Engineer: The target is a bacterial DUF4180 domain-containing protein.

Target sequence: MTDQTRDIHGVRVLVFNAQGDKLVGERDANIFLSAIWEHEATLAVIPVSRLGDDFLDLRTRIAGEVIQKFVNYQVRLVILGDISAWTSTSKALRDFVYETNRGGSLWFVNDLPELDQKLSAAG

Starting minibinder: DYFRRVAGFLEVQARRARGLPVDWGLLRRLRRRFYRLLARIARIQARRRRRRGPFTPEEEREYKQAIRQVLDAMYAMDAEVKAAE

Here is the predicted structure of the unmutated complex.
Amino acid sequence: MTDQTRDIHGVRVLVFNAQGDKLVGERDANIFLSAIWEHEATLAVIPVSRLGDDFLDLRTRIAGEVIQKFVNYQVRLVILGDISAWTSTSKALRDFVYETNRGGSLWFVNDLPELDQKLSAAG
Amino acid sequence: DYFRRVAGFLEVQARRARGLPVDWGLLRRLRRRFYRLLARIARIQARRRRRRGPFTPEEEREYKQAIRQVLDAMYAMDAEVKAAE
């Protein structure tokens, strides 16, 4: 029902509710950043259901701008859930997901156990 | 540790602003405001720690207000640097 804080391998994580305002663009990121900072979290888990329809369309540059804002505000970003609706029709997105999952600013995970595993390996 | 996170943000803004025609007076005023707000947050957190209990409703409102004011100051600085780019 509400956003949930968790401590996973020494990282304070805020898991956003699947229902709520959508992250459509850079301006909407402020709502998420406010919540993250108020909960003292450094990593945001945003369910796919909270993404605007064009978020994963790389041609719009929305994801890139949002990622940069989260980085500037000292917050790591995780997208939680099945994105096959977008990756099945875009090689560019598949390549992007592969590369960004190898970095530290943005991860795509299917579920929280996968996030747990990635945080364990990173630490 | 809000101090470390604000410091990281400020470092990013300093790199962005290098060589740009930013309003340095505004940036100085915002830096001063950051210090005041961080001190206020720290005092609220210290009171809670000494009491070993949850925030009272008034403390929680005060804490969230201070956090929002920090974020508003960050948005103002970000906007100033972006306008100069």
């Amino acid at each position: 029902m509400t956003d949930q804080t968790r401590d996973i391998h020494g990282v304070r994580v805020l898991v956003f509710n699947a229902q709520g305002d959508k992250l459509v663009g850079e301006r909407d990121a402020n709502i998420f950043l406010s919540a993250i900072w108020e909960h003292e979290a450094t990593l945001a888990v945003i369910p796919v259901s909270r993404l605007g329809d064009d978020f994963l369309d790389l041609r719009t540059r929305i994801a890139g701008e949002v990622i940069q804002k989260f980085v500037n505000y000292q917050v790591r970003l995780v997208i939680l859930g099945d994105i096959s609706a977008w990756t099945s029709t875009s090689k560019a997105l598949r390549d992007f997901v592969y590369e960004t999952n190898r970095g530290g600013s943005l991860w795509f995970v299917n579920d929280l156990p996968e996030l747990d595993q990635k945080l364990s390996a990173a630490g | 540790d809000y101090f470390r996170r604000v410091a990281g943000f400020l470092e990013v803004q300093a790199r962005r602003a290098r060589g740009l025609p930013v309003d340095w007076g505004l940036l100085r005023r915002l830096r001063r405001r950051f210090y005041r707000l961080l001190a206020r947050i720290a005092r609220i957190q210290a009171r809670r720690r000494r009491r070993r209990g949850p925030f009272t409703p008034e403390e929680e409102r005060e804490y969230k207000q201070a956090i929002r004011q920090v974020l508003d100051a960050m948005y103002a600085m970000d906007a100033e640097v972006k306008a100069a780019e």

Analyst: Every effect on binding described here, like every structure, is computed by a prediction model rather than measured in a laboratory.

Engineer: What comes of swapping the binder's phenylalanine 34 to isoleucine, in helix 2?

Analyst: A large predicted gain, making this the incumbent. Neither side chain touches the target steadily. Elsewhere, binder Tyr75 gains hydrogen bonds to target Ser34, while binder Gln45 loses one to target Glu40. Altered packing within the binder may be responsible, but the contacts don't settle it.

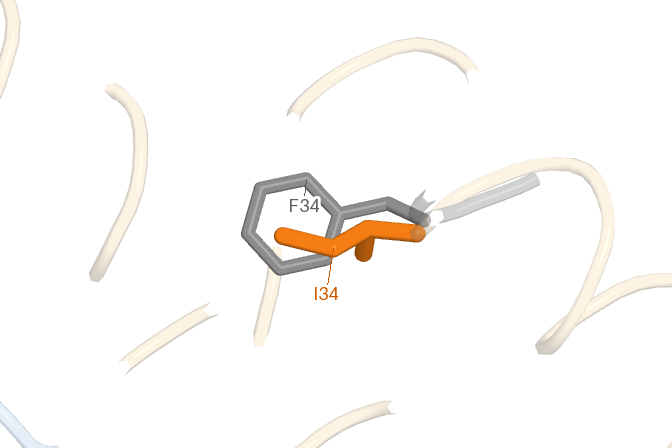
Phenylalanine 34 to isoleucine, with the old side chain gray and the new orange; target residues, otherwise blue, are too distant to appear. Here and below, any dashes link polar atoms that lie close in one sampled model; the description keeps to bonds found in a majority of the models.

Engineer: How about arginine 16 to tyrosine in helix 1, with leucine 71 to valine in helix 3?

Analyst: That candidate is inferior by the score. Binder position 16 gives up a faint touch on target Asn72, while the shorter Val71 still meets target Ser34 and Trp37. Either swap could be at fault.

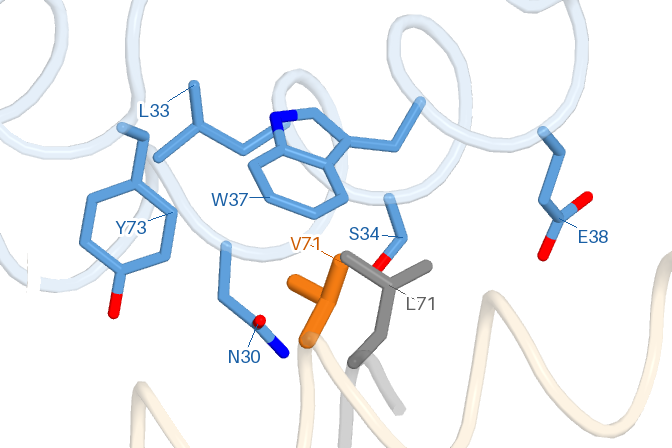
Leucine 71 to valine, near target Ser34 and Trp37.

Engineer: Arginine 5 to glutamine in helix 1, and tyrosine 75 to phenylalanine in helix 3?

Analyst: Far superior by the score, so both carry forward. Binder Gln5 stays against target Trp37 and Gln74, leaves Thr42, and hydrogen-bonds to the backbone of Tyr73 instead of Ala41. Binder Phe75 keeps its packing on target Asn30 and Tyr73 but, lacking a hydroxyl, drops the hydrogen bonds to Asn30 and Ser34. This pairing alone can't divide the credit.

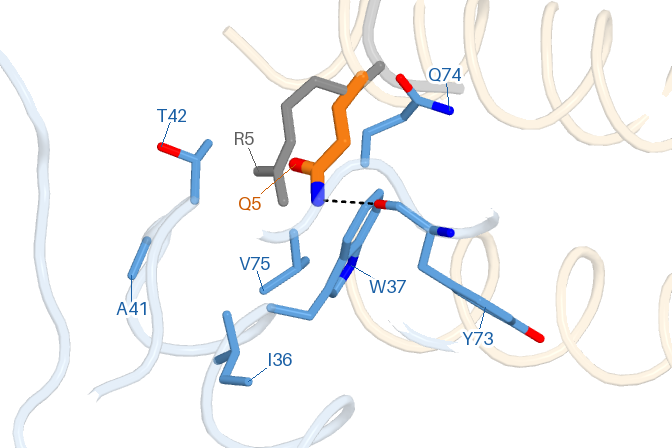
Arginine 5 to glutamine, among target Trp37, Ala41, Thr42, Tyr73 and Gln74.

Engineer: What about glycine 8 to histidine and valine 12 to serine, both in helix 1?

Analyst: The predicted loss is large. Binder His8 replaces a backbone hydrogen bond to target Gln74 with packing there and a bond to the Val71 backbone. Binder Ser12 hydrogen-bonds to target Asn72, where valine packed. Meanwhile binder Gln5 loses its hold on target Tyr73 and Gln74, and binder Lys82 its salt bridge to target Glu26. Added bulk at position 8 may displace the helix, though neither swap is isolated.

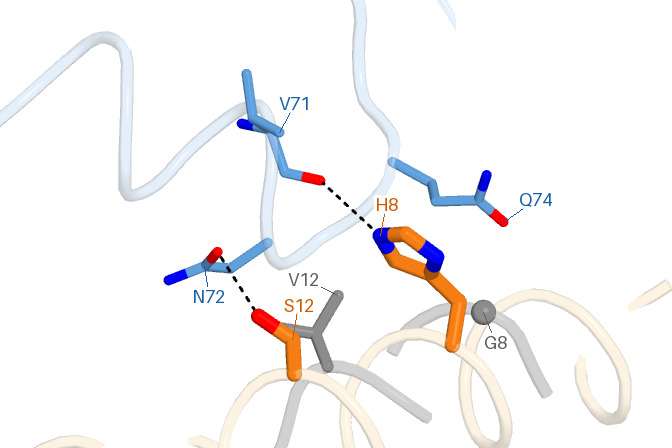
Glycine 8 to histidine and valine 12 to serine, beside target Val71, Asn72 and Gln74.

Engineer: And phenylalanine 75 to tyrosine on its own?

Analyst: It is inferior by the score, so Phe75 stays. The binder's hydrogen bonds to target Asn30 and Ser34 return, with the same packing partners. Perhaps they don't repay the cost of stripping water from the hydroxyl. More hydrogen bonds need not mean a better design.

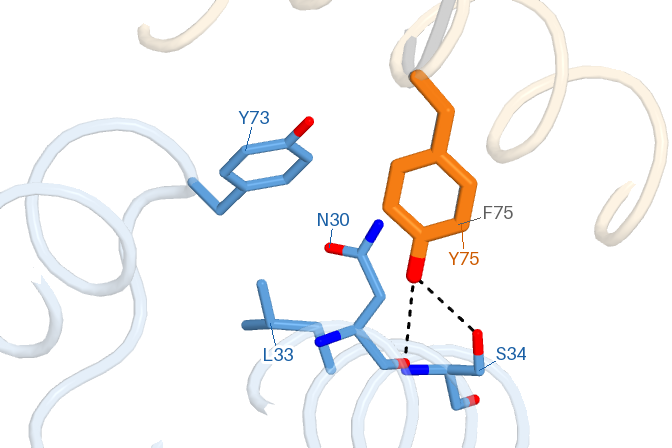
Phenylalanine 75 to tyrosine, near target Asn30, Leu33, Ser34 and Tyr73.

Engineer: Tyrosine 2 to valine in helix 1, plus isoleucine 67 to arginine in helix 3?

Analyst: This pair brings a predicted gain and becomes the incumbent. Binder Val2 still rests on target Trp37, but loses tyrosine's bond to that residue's backbone and its contact with Glu40. Binder Arg67 takes up both roles, adding a salt bridge to target Glu40 and packing on Trp37. A long, positively tipped side chain plausibly suits an aromatic ring beside an acid.

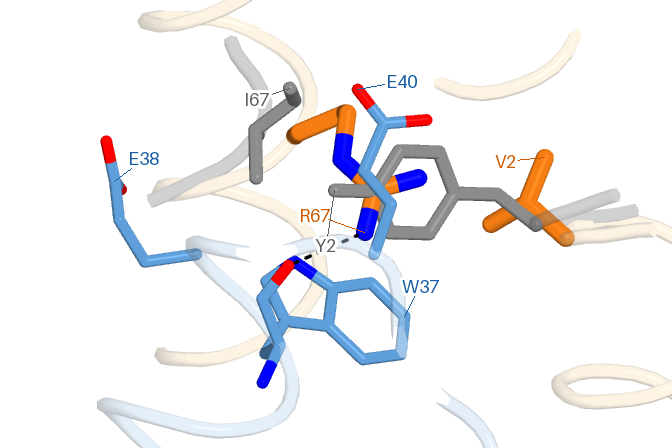
Isoleucine 67 to arginine and tyrosine 2 to valine, by target Trp37, Glu38 and Glu40.

Engineer: What happens in helix 1 with phenylalanine 9 to tryptophan and valine 12 to threonine?

Analyst: The score is about level, and the incumbent stands. Binder Trp9 lies against target Tyr73 and binder Thr12 against target Asn72, just as their predecessors do. The larger ring finds no new partner.

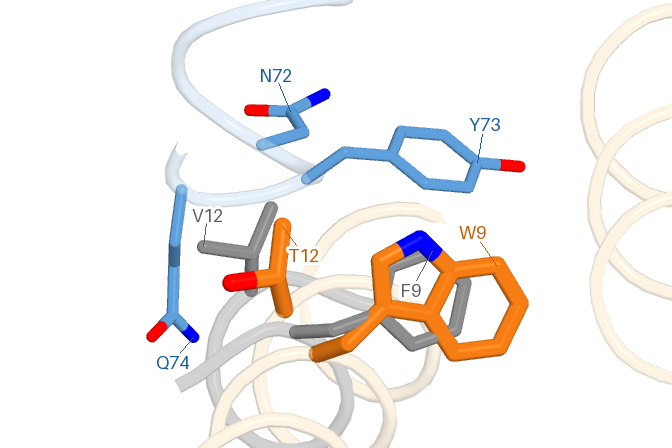
Phenylalanine 9 to tryptophan and valine 12 to threonine, near target Asn72 and Tyr73.

Engineer: Valine 12 to histidine?

Analyst: No real predicted change, so valine remains. Binder His12 also leans on target Asn72, suggesting that this contact tolerates different shapes and polarities.

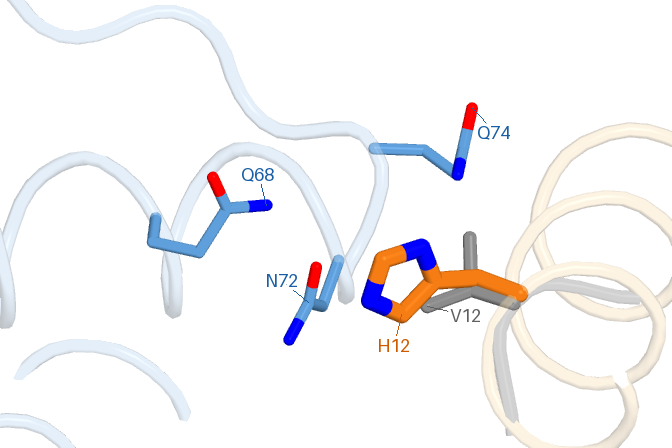
Valine 12 to histidine, beside target Gln68, Asn72 and Gln74.

Engineer: In helix 3, what about valine 70 to proline with leucine 71 to phenylalanine?

Analyst: That candidate is far inferior by the score. Binder Pro70 retains the contact with target Trp37, and binder Phe71 reaches beyond target Ser34 and Trp37 to Leu33 and Tyr73. Proline lacks the backbone hydrogen a helix needs, so distortion is plausible, but the bigger ring could also crowd the interface.

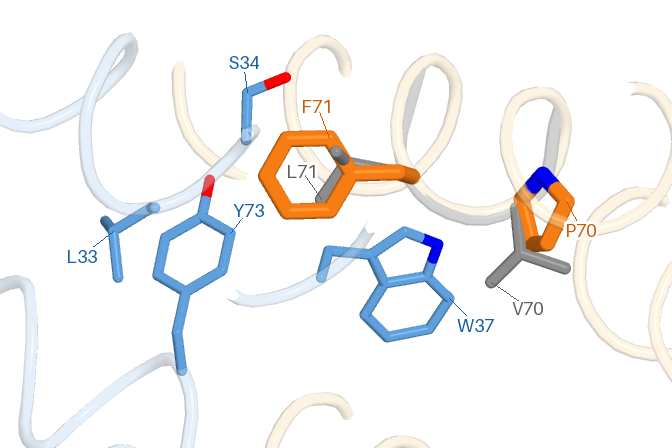
Leucine 71 to phenylalanine and valine 70 to proline, near target Leu33, Ser34, Trp37 and Tyr73.

Engineer: Phenylalanine 75 to methionine and alanine 79 to aspartate, in the same helix?

Analyst: They roughly tie with the incumbent by the score and aren't kept. Binder Met75 covers target Asn30 and Tyr73 but misses Leu33, which the incumbent's Phe75 touches. Binder position 79 has no lasting contact either way. A flexible hydrophobic side chain seems an adequate substitute for the ring.

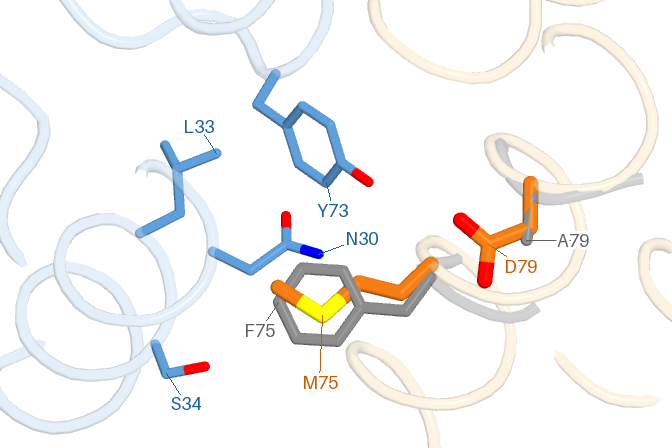
Phenylalanine 75 to methionine and alanine 79 to aspartate, with target Asn30, Leu33 and Tyr73.

Engineer: How does arginine 67 to leucine fare with leucine 71 to phenylalanine?

Analyst: It gives a predicted loss. Binder Leu67 packs on target Trp37 and Glu40 but cannot form the salt bridge or arginine's bond to the Trp37 backbone. Binder Phe71 again spreads to target Leu33 and Tyr73, while binder Phe75 loses Tyr73. Both lost charge and competition between the rings could contribute.

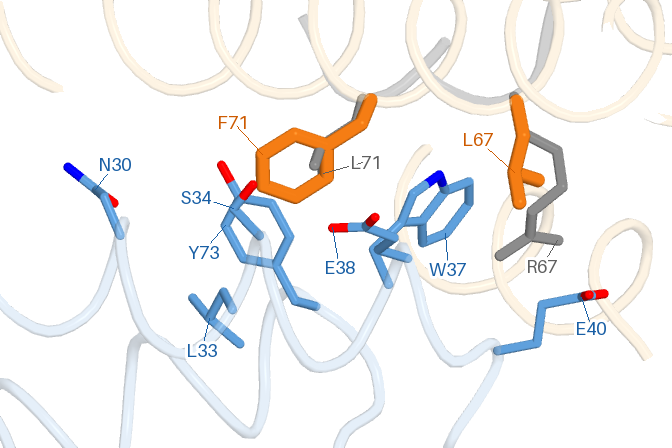
Leucine 71 to phenylalanine and arginine 67 to leucine, along target Leu33, Trp37, Glu40 and Tyr73.

Engineer: Phenylalanine 9 to arginine, together with arginine 67 to glutamine?

Analyst: A large predicted loss. The binder can't be placed reliably, so its new contacts are unknown. The swaps remove both the ring facing target Tyr73 and the charge paired with target Glu40, and their effects can't be separated.

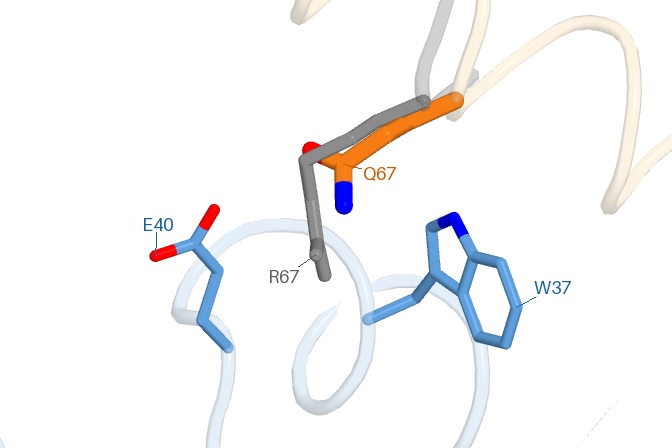
Arginine 67 to glutamine, with target Trp37 and Glu40.

Engineer: What of glutamine 5 to arginine and leucine 71 to alanine?

Analyst: The candidate is inferior by the score. Binder Arg5 regains target Thr42 and moves its hydrogen bond from the backbone of Tyr73 to that of Ala41. Binder Ala71 keeps target Trp37 but no longer reaches Ser34, possibly leaving a gap.

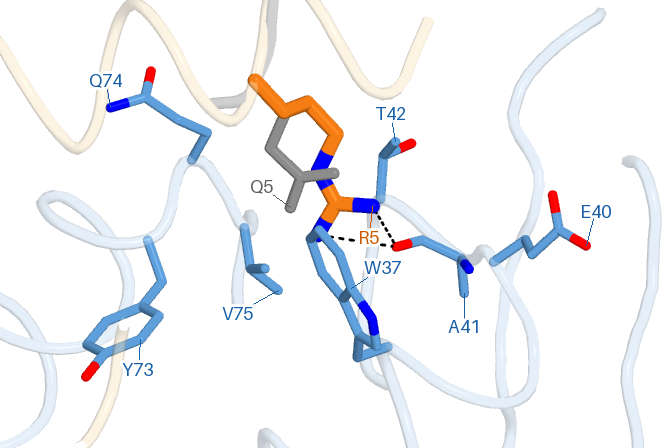
Glutamine 5 to arginine, near target Trp37, Ala41, Thr42 and Tyr73.

Engineer: And glutamine 5 to arginine with phenylalanine 75 to methionine?

Analyst: Essentially even by the score, leaving the incumbent in place. Binder Arg5 makes the same switch to target Ala41, and binder Met75 again misses target Leu33. Arginine thus appears tolerable at position 5, which points toward Ala71 in the previous loss and Phe75 in the earlier gain.

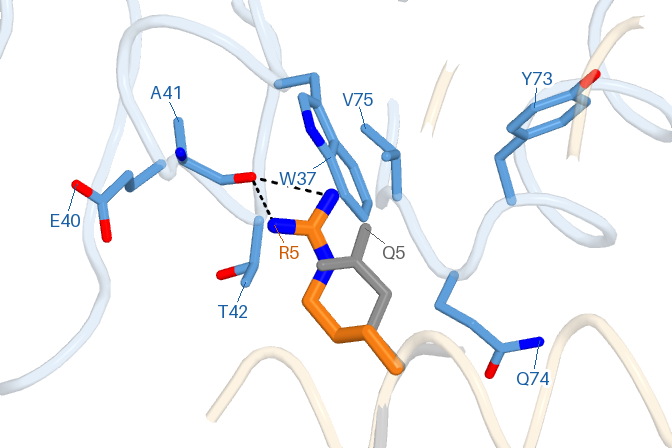
Glutamine 5 to arginine, beside target Trp37, Ala41, Tyr73 and Gln74.

Engineer: Arginine 67 to isoleucine, alone?

Analyst: The result is a large predicted loss. Binder Ile67 sits against target Trp37 and Glu38, without the hydrogen bonds to Trp37 or the Glu40 salt bridge. Binder Val70 also loses target Trp37, and binder Gln5 its bond to target Tyr73. This isolates arginine's value, at least with binder Val2 present, which cannot supply tyrosine's former contacts.

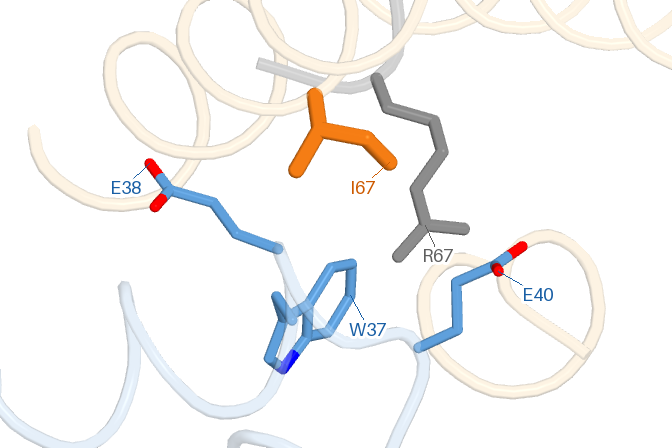
Arginine 67 to isoleucine, near target Trp37, Glu38 and Glu40.

Engineer: Arginine 67 to serine, with phenylalanine 75 to isoleucine?

Analyst: Inferior by the score. Binder Ser67 hydrogen-bonds to target Trp37 but loses the packing there and all contact with Glu40. Binder Ile75 keeps only target Tyr73, leaving Asn30 and Leu33. Shorter reach at either position may be the cause.

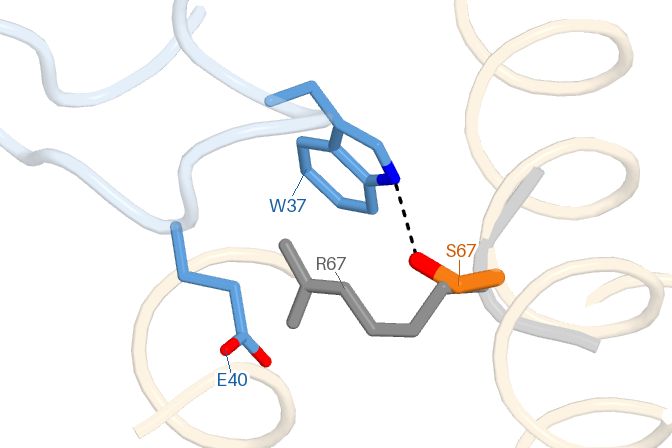
Arginine 67 to serine, by target Trp37 and Glu40.

Engineer: Which design comes out best overall?

Analyst: The incumbent, carrying Val2, Gln5, Ile34, Arg67 and Phe75. It is far superior to the start by the score, and its interface is predicted with confidence.

Final sequence: DVFRQVAGFLEVQARRARGLPVDWGLLRRLRRRIYRLLARIARIQARRRRRRGPFTPEEEREYKQARRQVLDAMFAMDAEVKAAE

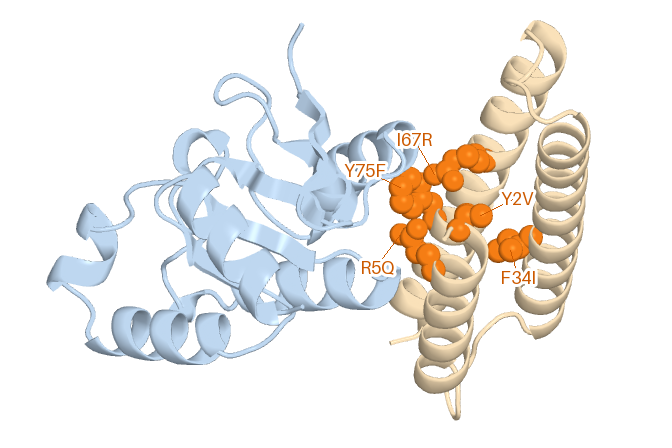
The final complex, with the target pale blue, the binder pale orange and side chains differing from the start as orange spheres.

Engineer: So what does this target want from a binder?

Analyst: The predictions favor covering target Trp37 and Tyr73 with binder helices 1 and 3. Binder Val2, Gln5, Arg67, Val70, Leu71 and Met74 surround the tryptophan, while Phe9, Met74 and Phe75 meet the tyrosine. Binder Tyr63 hydrogen-bonds to target Glu40, and binder Asp78 and Lys82 pair with target Lys69 and Glu26, though those three binder positions go unvaried.

The clearest predicted preferences in the binder are arginine at 67, reaching the target's Glu40, phenylalanine over tyrosine at 75, with methionine apparently acceptable, and isoleucine over phenylalanine at 34, away from the interface. Position 5 seems to accept glutamine or arginine, position 9 either phenylalanine or tryptophan, and position 12 valine, threonine or histidine.

The predictions argue against removing the charge at 67 or adding a hydroxyl to the ring at 75. More tentatively, since these swaps come only in pairs, they discourage resizing Leu71, or placing proline at 70, bulk at 8 or a charge at 9.